# Design review: a nanobody against MLP328

## The starting interface

The starting design is a 123-residue nanobody directed at MLP-like protein 328 (MLP328) from Arabidopsis thaliana. All structures here are computer models, and every effect on binding is predicted from them rather than measured.

Target sequence: MATSGTYVTEVPLKGSAEKHYKRWRSENHLFPDAIGHHIQGVTIHDGEWDSHGAIKIWNYTCDGKPEVFKERREIDDENMAVTFRGLEGHVMEQLKVYDVIFQFIQKSPDDIICKITMIWEKQNDDMPEPSNYMKFVKSLAADMDDHVLKA

Starting nanobody: AVQLQASGGGFVQPGGSLRLSCAASGFTFSDYAMGWFRQAPGKEREFVSAISWSGDSTYYADSVKGRFTISRDNSKNTVYLQMNSLRAEDTATYYCAADEWITYSTPYEYDYWGQGTQVTVSS

Backbone model:
């Protein structure tokens, strides 16, 4: 059973990669209204909504269970990628490393993909792999699609 | 029952080419990422290539980049590995594998594995 690893998948989205990227990079305050079944709140712990290195706290529901997650984000505008580096929260009781990268790639004028990379390491060998968290973040990207301004 | 049937291996001289196929059944192929792995005698299984469920993203080990091409045909439930410019160090049993997403871990833990096909590169 693996103690660390990386998951990679992609989610097809519509419209503009730049607008989707902006939502994830800078506009997390819009998540509760858009996908409230998943995300009940996002607050700034340190920095600004659009700051590289900002720390934000997420209140979310995963597999019917409310959880809290604190992350420091890294912004890569050249690649339209934002990395959420796990600091604290329910997921960090299972994992000592939990970094999630969302990258938005324009495939054609109206078709994009969100490439999701999850880098993880278990707290110990008894912990499960984070497959449920990977399913969760895929659903966030997929469900946000309808709520980003269509070009 | 899930089956991943790899084929297309054989004996080839250095610089030659082979095309591997892996026919899948028993699951919804278009929902799964596919990977190729290889194992030489006395060595650990190593990652060769992977392709996303849609085919939009492809990945390669550094040792095969520029020489190998992964592709898939969801209408035929089949993934392919085109191997060009083969070298002696490419000699191995090649395995296809399937999982919900592309996974890098040690050991590699995919939901499904094929039995493999032998590739031998020798002058």
């Amino acid at each position: 059973m693996a103690t660390s690893g990386t998951y990679v998948t992609e989610v097809p989205l519509k419209g503009s990669a730049e607008k989707h990227y902006k939502r994830w990079r800078s506009e997390n305050h819009l998540f509760p209204d858009a996908i409230g079944h998943h995300i009940q709140g996002v607050t700034i712990h340190d920095g600004e909504w659009d700051s590289h290195g900002a720390i934000k706290i997420w209140n979310y529901t995963c597999d019917g269970k409310p959880e809290v997650f604190k992350e420091r984000r890294e912004i890569d505008d050249e690649n339209m990628a934002v990395t959420f580096r796990g600091l604290e929260g329910h997921v960090m009781e299972q994992l000592k490393v939990y970094d999630v990268i969302f990258q938005f790639i324009q495939k054609s004028p109206d078709d994009i993909i969100c490439k999701i990379t999850m880098i993880w390491e278990k707290q110990n060998d008894d912990m499960p792999e984070p497959s449920n968290y990977m399913k969760f973040v895929k659903s966030l990207a997929a469900d946000m699609d309808d709520h980003v301004l269509k070009a | 029952a899930v089956q991943l049937q790899a084929s297309g291996g054989g004996f080839v001289q250095p610089g030659g080419s082979l095309r591997l196929s892996c026919a899948a059944s028993g699951f919804t192929f278009s929902d799964y990422a596919m990977g190729w792995f290889r194992q030489a005698p006395g060595k650990e299984r190593e990652f060769v290539s992977a392709i996303s469920w849609s085919g939009d993203s492809t990945y390669y080990a550094d040792s095969v980049k520029g020489r190998f091409t992964i592709s898939r045909d969801n209408s035929k439930n089949t993934v392919y590995l085109q191997m060009n410019s083969l070298r002696a160090e490419d000699t191995a049993t090649y395995y296809c594998a399937a999982d919900e997403w592309i996974t890098y871990s040690t050991p590699y833990e995919y939901d499904y594995w094929g039995q493999g096909t032998q590739v031998t590169v020798s002058s």

Numbering is sequential along each chain and follows no antibody scheme. The binder's CDR3 loop runs along a target strand, with Ile102 and Tyr104 making backbone hydrogen bonds to target Val8 and Thr6. Binder Trp101 lies against target Tyr7 and the helix residues Ser131, Met134, Lys135 and Lys138, while binder Glu100 forms a salt bridge with that Lys135.

In CDR2, Ser52, Ser54 and Ser57 hydrogen-bond to target Glu10, and Trp53 bonds to its backbone. Binder Asp56 sits near the same acid, and binder Glu109 lies near target Glu129.

## The strand pairing and its surroundings

The first mutant changes Ile102 to Val and Tyr108 to Lys. Upon these swaps, the complex is predicted to form less readily. Valine keeps the backbone bond and the contact with target Val8, and neither residue at binder position 108 holds a steady contact. Some packing is even gained elsewhere, so the contacts do not explain the loss. The starting design remains the parent sequence, the best so far and the base for the next mutant.

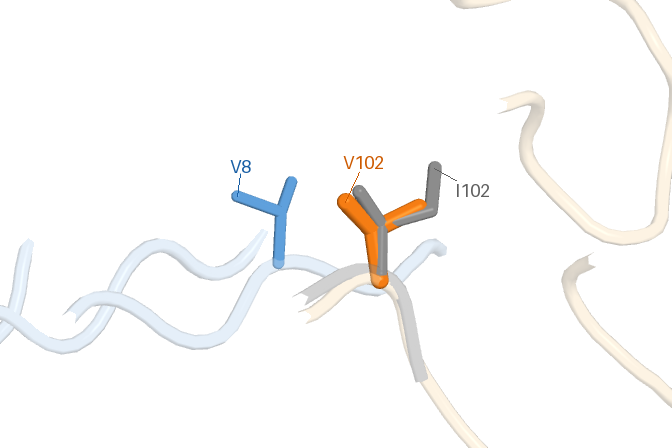
Binder Ile102 to Val beside target Val8, with the old side chain gray, the new one orange and the target's residues blue. Throughout, dashed lines are the polar contacts of just the one model drawn; the discussion ignores those that don't recur across predictions.

The next mutant changes Ser57 to Thr, Thr103 to Arg, Tyr104 to Leu and Thr106 to Ser. Following these swaps, predicted binding is enhanced, and this becomes the parent sequence. Where Thr103 simply rests against target Tyr7, arginine adds hydrogen bonds to target Tyr7 and Ser131 and a salt bridge to Glu129. Binder position 106 goes from grazing target Ala2 and Ser4 to hydrogen-bonding with Glu129.

Thr57 and Leu104 preserve their predecessors' contacts, while binder Trp53, Tyr59 and Trp101 gain packing against target Ile113, Val8 and Thr9, respectively. Giving the acidic Glu129 a positive partner and a hydroxyl donor is a plausible reason for the gain, but no single swap can take the credit.

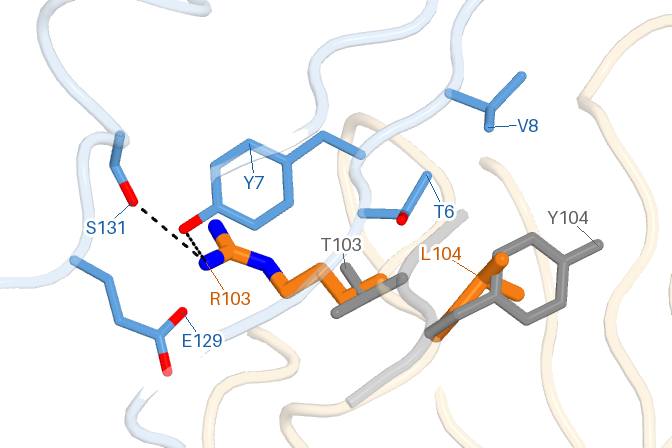
Binder Thr103 to Arg and Tyr104 to Leu, with target Thr6, Tyr7, Val8, Glu129 and Ser131.

## CDR3 beside the target's N-terminus and Glu129

The Ser105 to Gly mutant is predicted to engage the target about as strongly as the parent sequence, which is retained. Both residues only brush target Ala2, Ser4 and Gly5, suggesting that the serine hydroxyl contributes little.

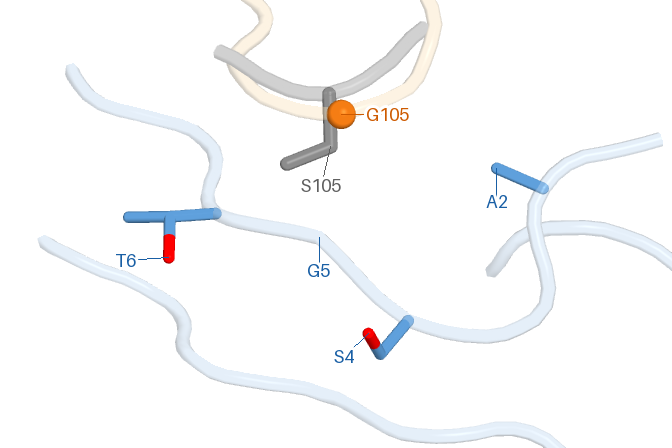
Binder Ser105 to Gly, with target Ala2, Ser4, Gly5 and Thr6.

With Ser105 to Asn and Tyr108 to Asp, the binder is expected to rank alongside the parent sequence, and neither swap is kept. Asparagine skims the same target residues as serine. Asp108 comes just within reach of target Met1, where tyrosine has no lasting contact, and binder Ser106 gains contact with target Trp120. Neither new polar side chain appears to find a firm partner.

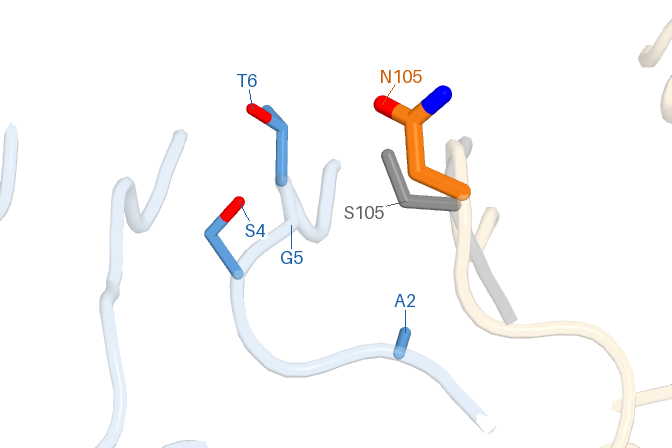
Binder Ser105 to Asn, with target Ala2, Ser4, Gly5 and Thr6.

Think of Ser30 to Asp, Ser105 to Gly and Glu109 to Gln together as neutral for predicted binding, leaving the parent sequence unchanged. Binder position 30 has no stable contact either way, and 105 remains marginal. Gln109 lies against target Glu129 without the like-charge pairing of glutamate, but binder Trp53 loses its contact with target Ile113. These effects may offset each other.

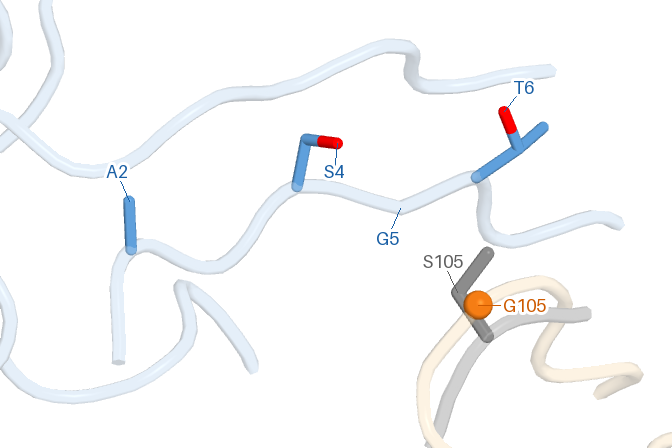
Binder Ser105 to Gly, shown near target Ala2, Ser4, Gly5 and Thr6.

Upon swapping Asp31 to Glu, Leu104 to Tyr and Tyr108 to Lys, the complex is predicted to form far less readily, and the mutant is set aside. Tyrosine keeps leucine's backbone bond and packing with target Thr6. Binder positions 31 and 108 lack steady contacts before and after, and binder Tyr59 gains a hydrogen bond to target Lys115. Nothing here accounts for so large a drop. Lys108 has now appeared in two losing mutants, which makes it suspect without isolating it.

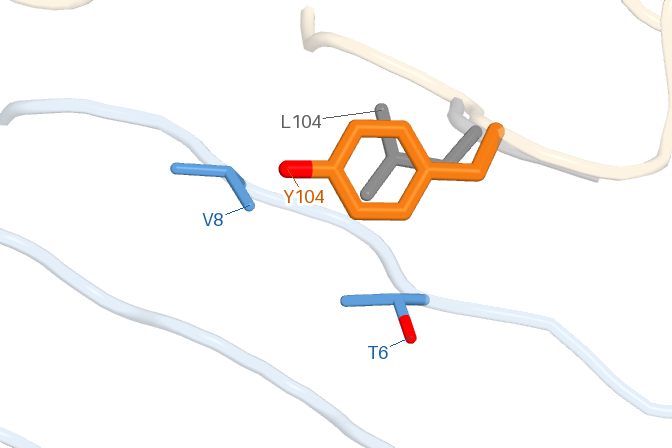
Binder Leu104 to Tyr, with target Thr6 and Val8.

Following Ser105 to Gly and Glu109 to Gln, computed binding is enhanced, and both swaps enter the parent sequence. Glycine, like serine, only grazes the target's N-terminal stretch. Glutamine is about the size of glutamate but uncharged, and it settles against target Glu129. Since Gly105 alone is neutral, relief of charge repulsion at 109 is the likelier cause. The same pair brings no gain when accompanied by Asp30, however, so the benefit may depend on context.

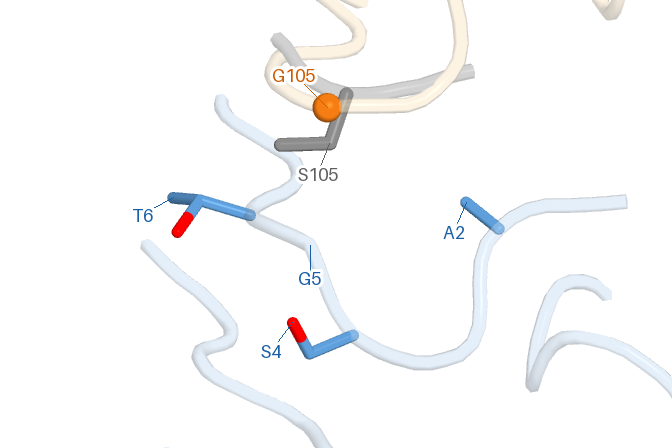
Binder Ser105 to Gly, alongside target Ala2, Ser4, Gly5 and Thr6.

The Pro107 to Phe mutant is modelled as engaging the target about as strongly as the parent sequence, and is not adopted. Neither ring makes a persistent contact. Binder Gln109 gains a hydrogen bond to target Glu129, with no evident benefit.

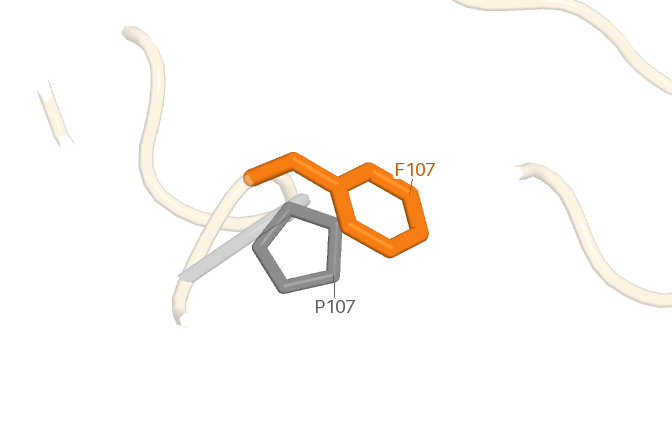
Binder Pro107 to Phe, with no target residue close enough to be drawn.

With Ser30 to Asp and Pro107 to Phe, the binder is predicted to rank level with the parent sequence, which again stands. This time Phe107 reaches target Thr3 and Glu129, unlike proline, while binder position 30 still has no steady partner. Binder Trp53 gains a hydrogen bond to target Glu10, but binder Ser106 loses its bond to Glu129, so the exchange may be roughly even.

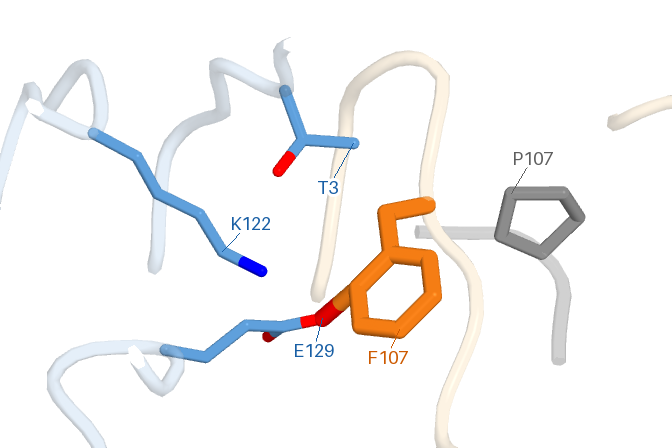
Binder Pro107 to Phe, with the old binder laid onto the new pose, near target Thr3, Lys122 and Glu129.

Think of Asp31 to Glu, Leu104 to Phe and Gln109 to Glu together as a downgrade to predicted binding, so the set is not carried forward. Glu109 puts a negative charge back beside target Glu129. Phe104 preserves the contacts with target Thr6, and binder position 31 remains unengaged.

Elsewhere, binder Ile102 loses its packing against target Val8, Tyr59 gains a hydrogen bond to target Lys115, and Asp56 no longer sits close to target Glu10. Renewed repulsion at 109 and looser strand packing could explain the loss, though the swaps cannot be separated.

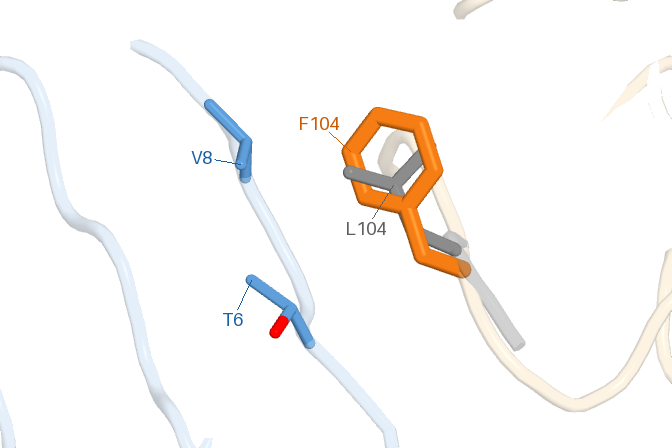
Binder Leu104 to Phe, with target Thr6 and Val8.

## CDR2 and the rim of the interface

Upon swapping Tyr59 to Trp, the complex is expected to form less readily, so tyrosine stays. Tyrosine rests against target Val8, whereas tryptophan hardly reaches it. The larger ring probably cannot sit as well against this part of the strand.

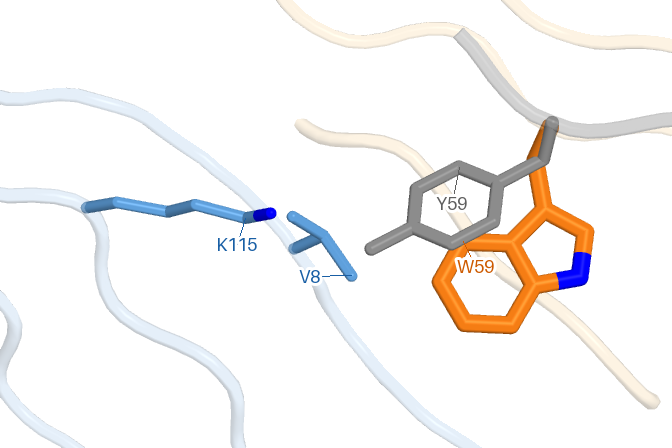
Binder Tyr59 to Trp, with target Val8 and Lys115.

Following Asp31 to Glu and Pro107 to Trp, predicted binding is slightly enhanced, and the mutant becomes the parent sequence. Neither position has a steady target contact before or after. Binder Ser106 gains contact with target Trp120, perhaps because replacing the adjacent proline lets the loop shift. That contact also appears in an earlier neutral mutant, so it is a weak explanation.

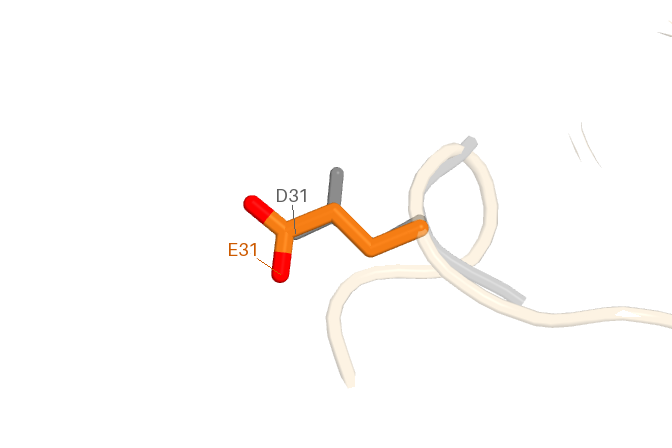
Binder Asp31 to Glu, with no target residue near enough to be shown.

The Thr57 to Gln mutant is predicted to engage the target slightly less strongly than the parent sequence, and is dropped. Threonine hydrogen-bonds to target Glu10. The longer glutamine lies against Glu10 and target Lys115, and bonds to the lysine instead. Other hydrogen bonds shift too: binder Arg103 trades target Tyr7 for Ser131, and binder Ser54 and Tyr108 gain bonds to target Glu10 and Met1, respectively. A short hydroxyl side chain seems better suited to position 57.

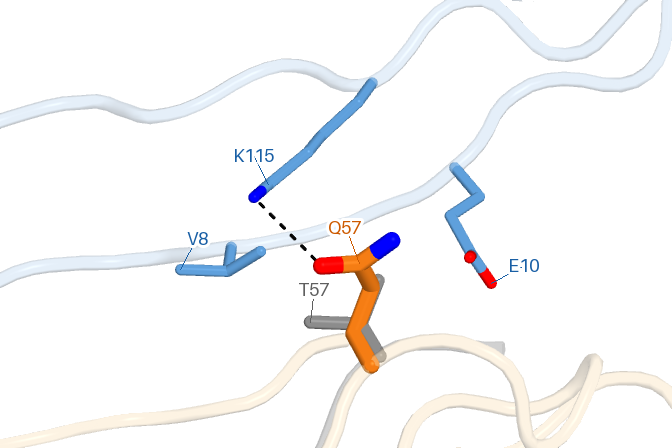
Binder Thr57 to Gln, with target Val8, Glu10 and Lys115.

With Ser30 to Asp alone, the binder is expected to rank alongside the parent sequence, and serine is kept. Neither residue holds on to the target, which fits the neutral result. Elsewhere, binder Tyr108 gains a hydrogen bond to the backbone of target Met1, while Arg103 loses its bond to target Tyr7.

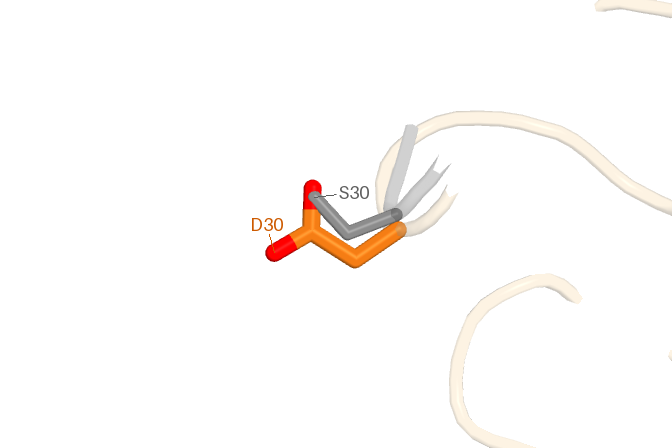
Binder Ser30 to Asp, with no target residue close enough to appear.

## The whole interface

The best design overall is the mutant that introduces Glu31 and Trp107, and it inherits Thr57, Arg103, Leu104, Gly105, Ser106 and Gln109. It is predicted to bind far better than the starting design, and its interface is modelled with confidence.

Final nanobody: AVQLQASGGGFVQPGGSLRLSCAASGFTFSEYAMGWFRQAPGKEREFVSAISWSGDTTYYADSVKGRFTISRDNSKNTVYLQMNSLRAEDTATYYCAADEWIRLGSWYQYDYWGQGTQVTVSS

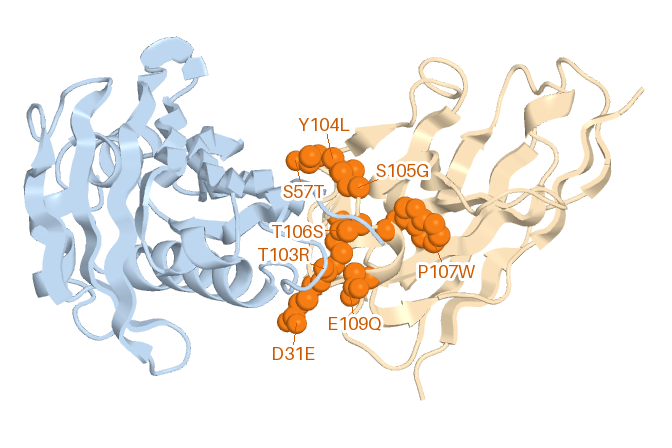
The whole final complex, with the target pale blue, the binder pale orange and side chains that differ from the start as orange spheres.

The predictions favor a CDR3 that pairs its backbone with target Val8 and Thr6, using the aliphatic Ile102 and Leu104, while Trp101 spans the target's strand and helix. In CDR2, they favor short hydroxyl side chains at 52, 54 and 57 around target Glu10, Trp53 against target Pro12 and Ile113, and tyrosine at 59 against Val8. Binder positions 52, 53, 54 and 101 are never varied, so their importance is inferred from contacts alone.

Around target Glu129, the favored combination is a positive side chain at binder position 103, a small hydrogen-bond donor at 106 and a neutral amide at 109. Binder positions 105 and 107 appear tolerant of change.

The predictions argue against tryptophan at binder position 59 and, mildly, glutamine at 57. An acid at 109, lysine at 108, valine at 102 and aromatic rings at 104 also look worth avoiding, although the evidence against them comes only from combined swaps.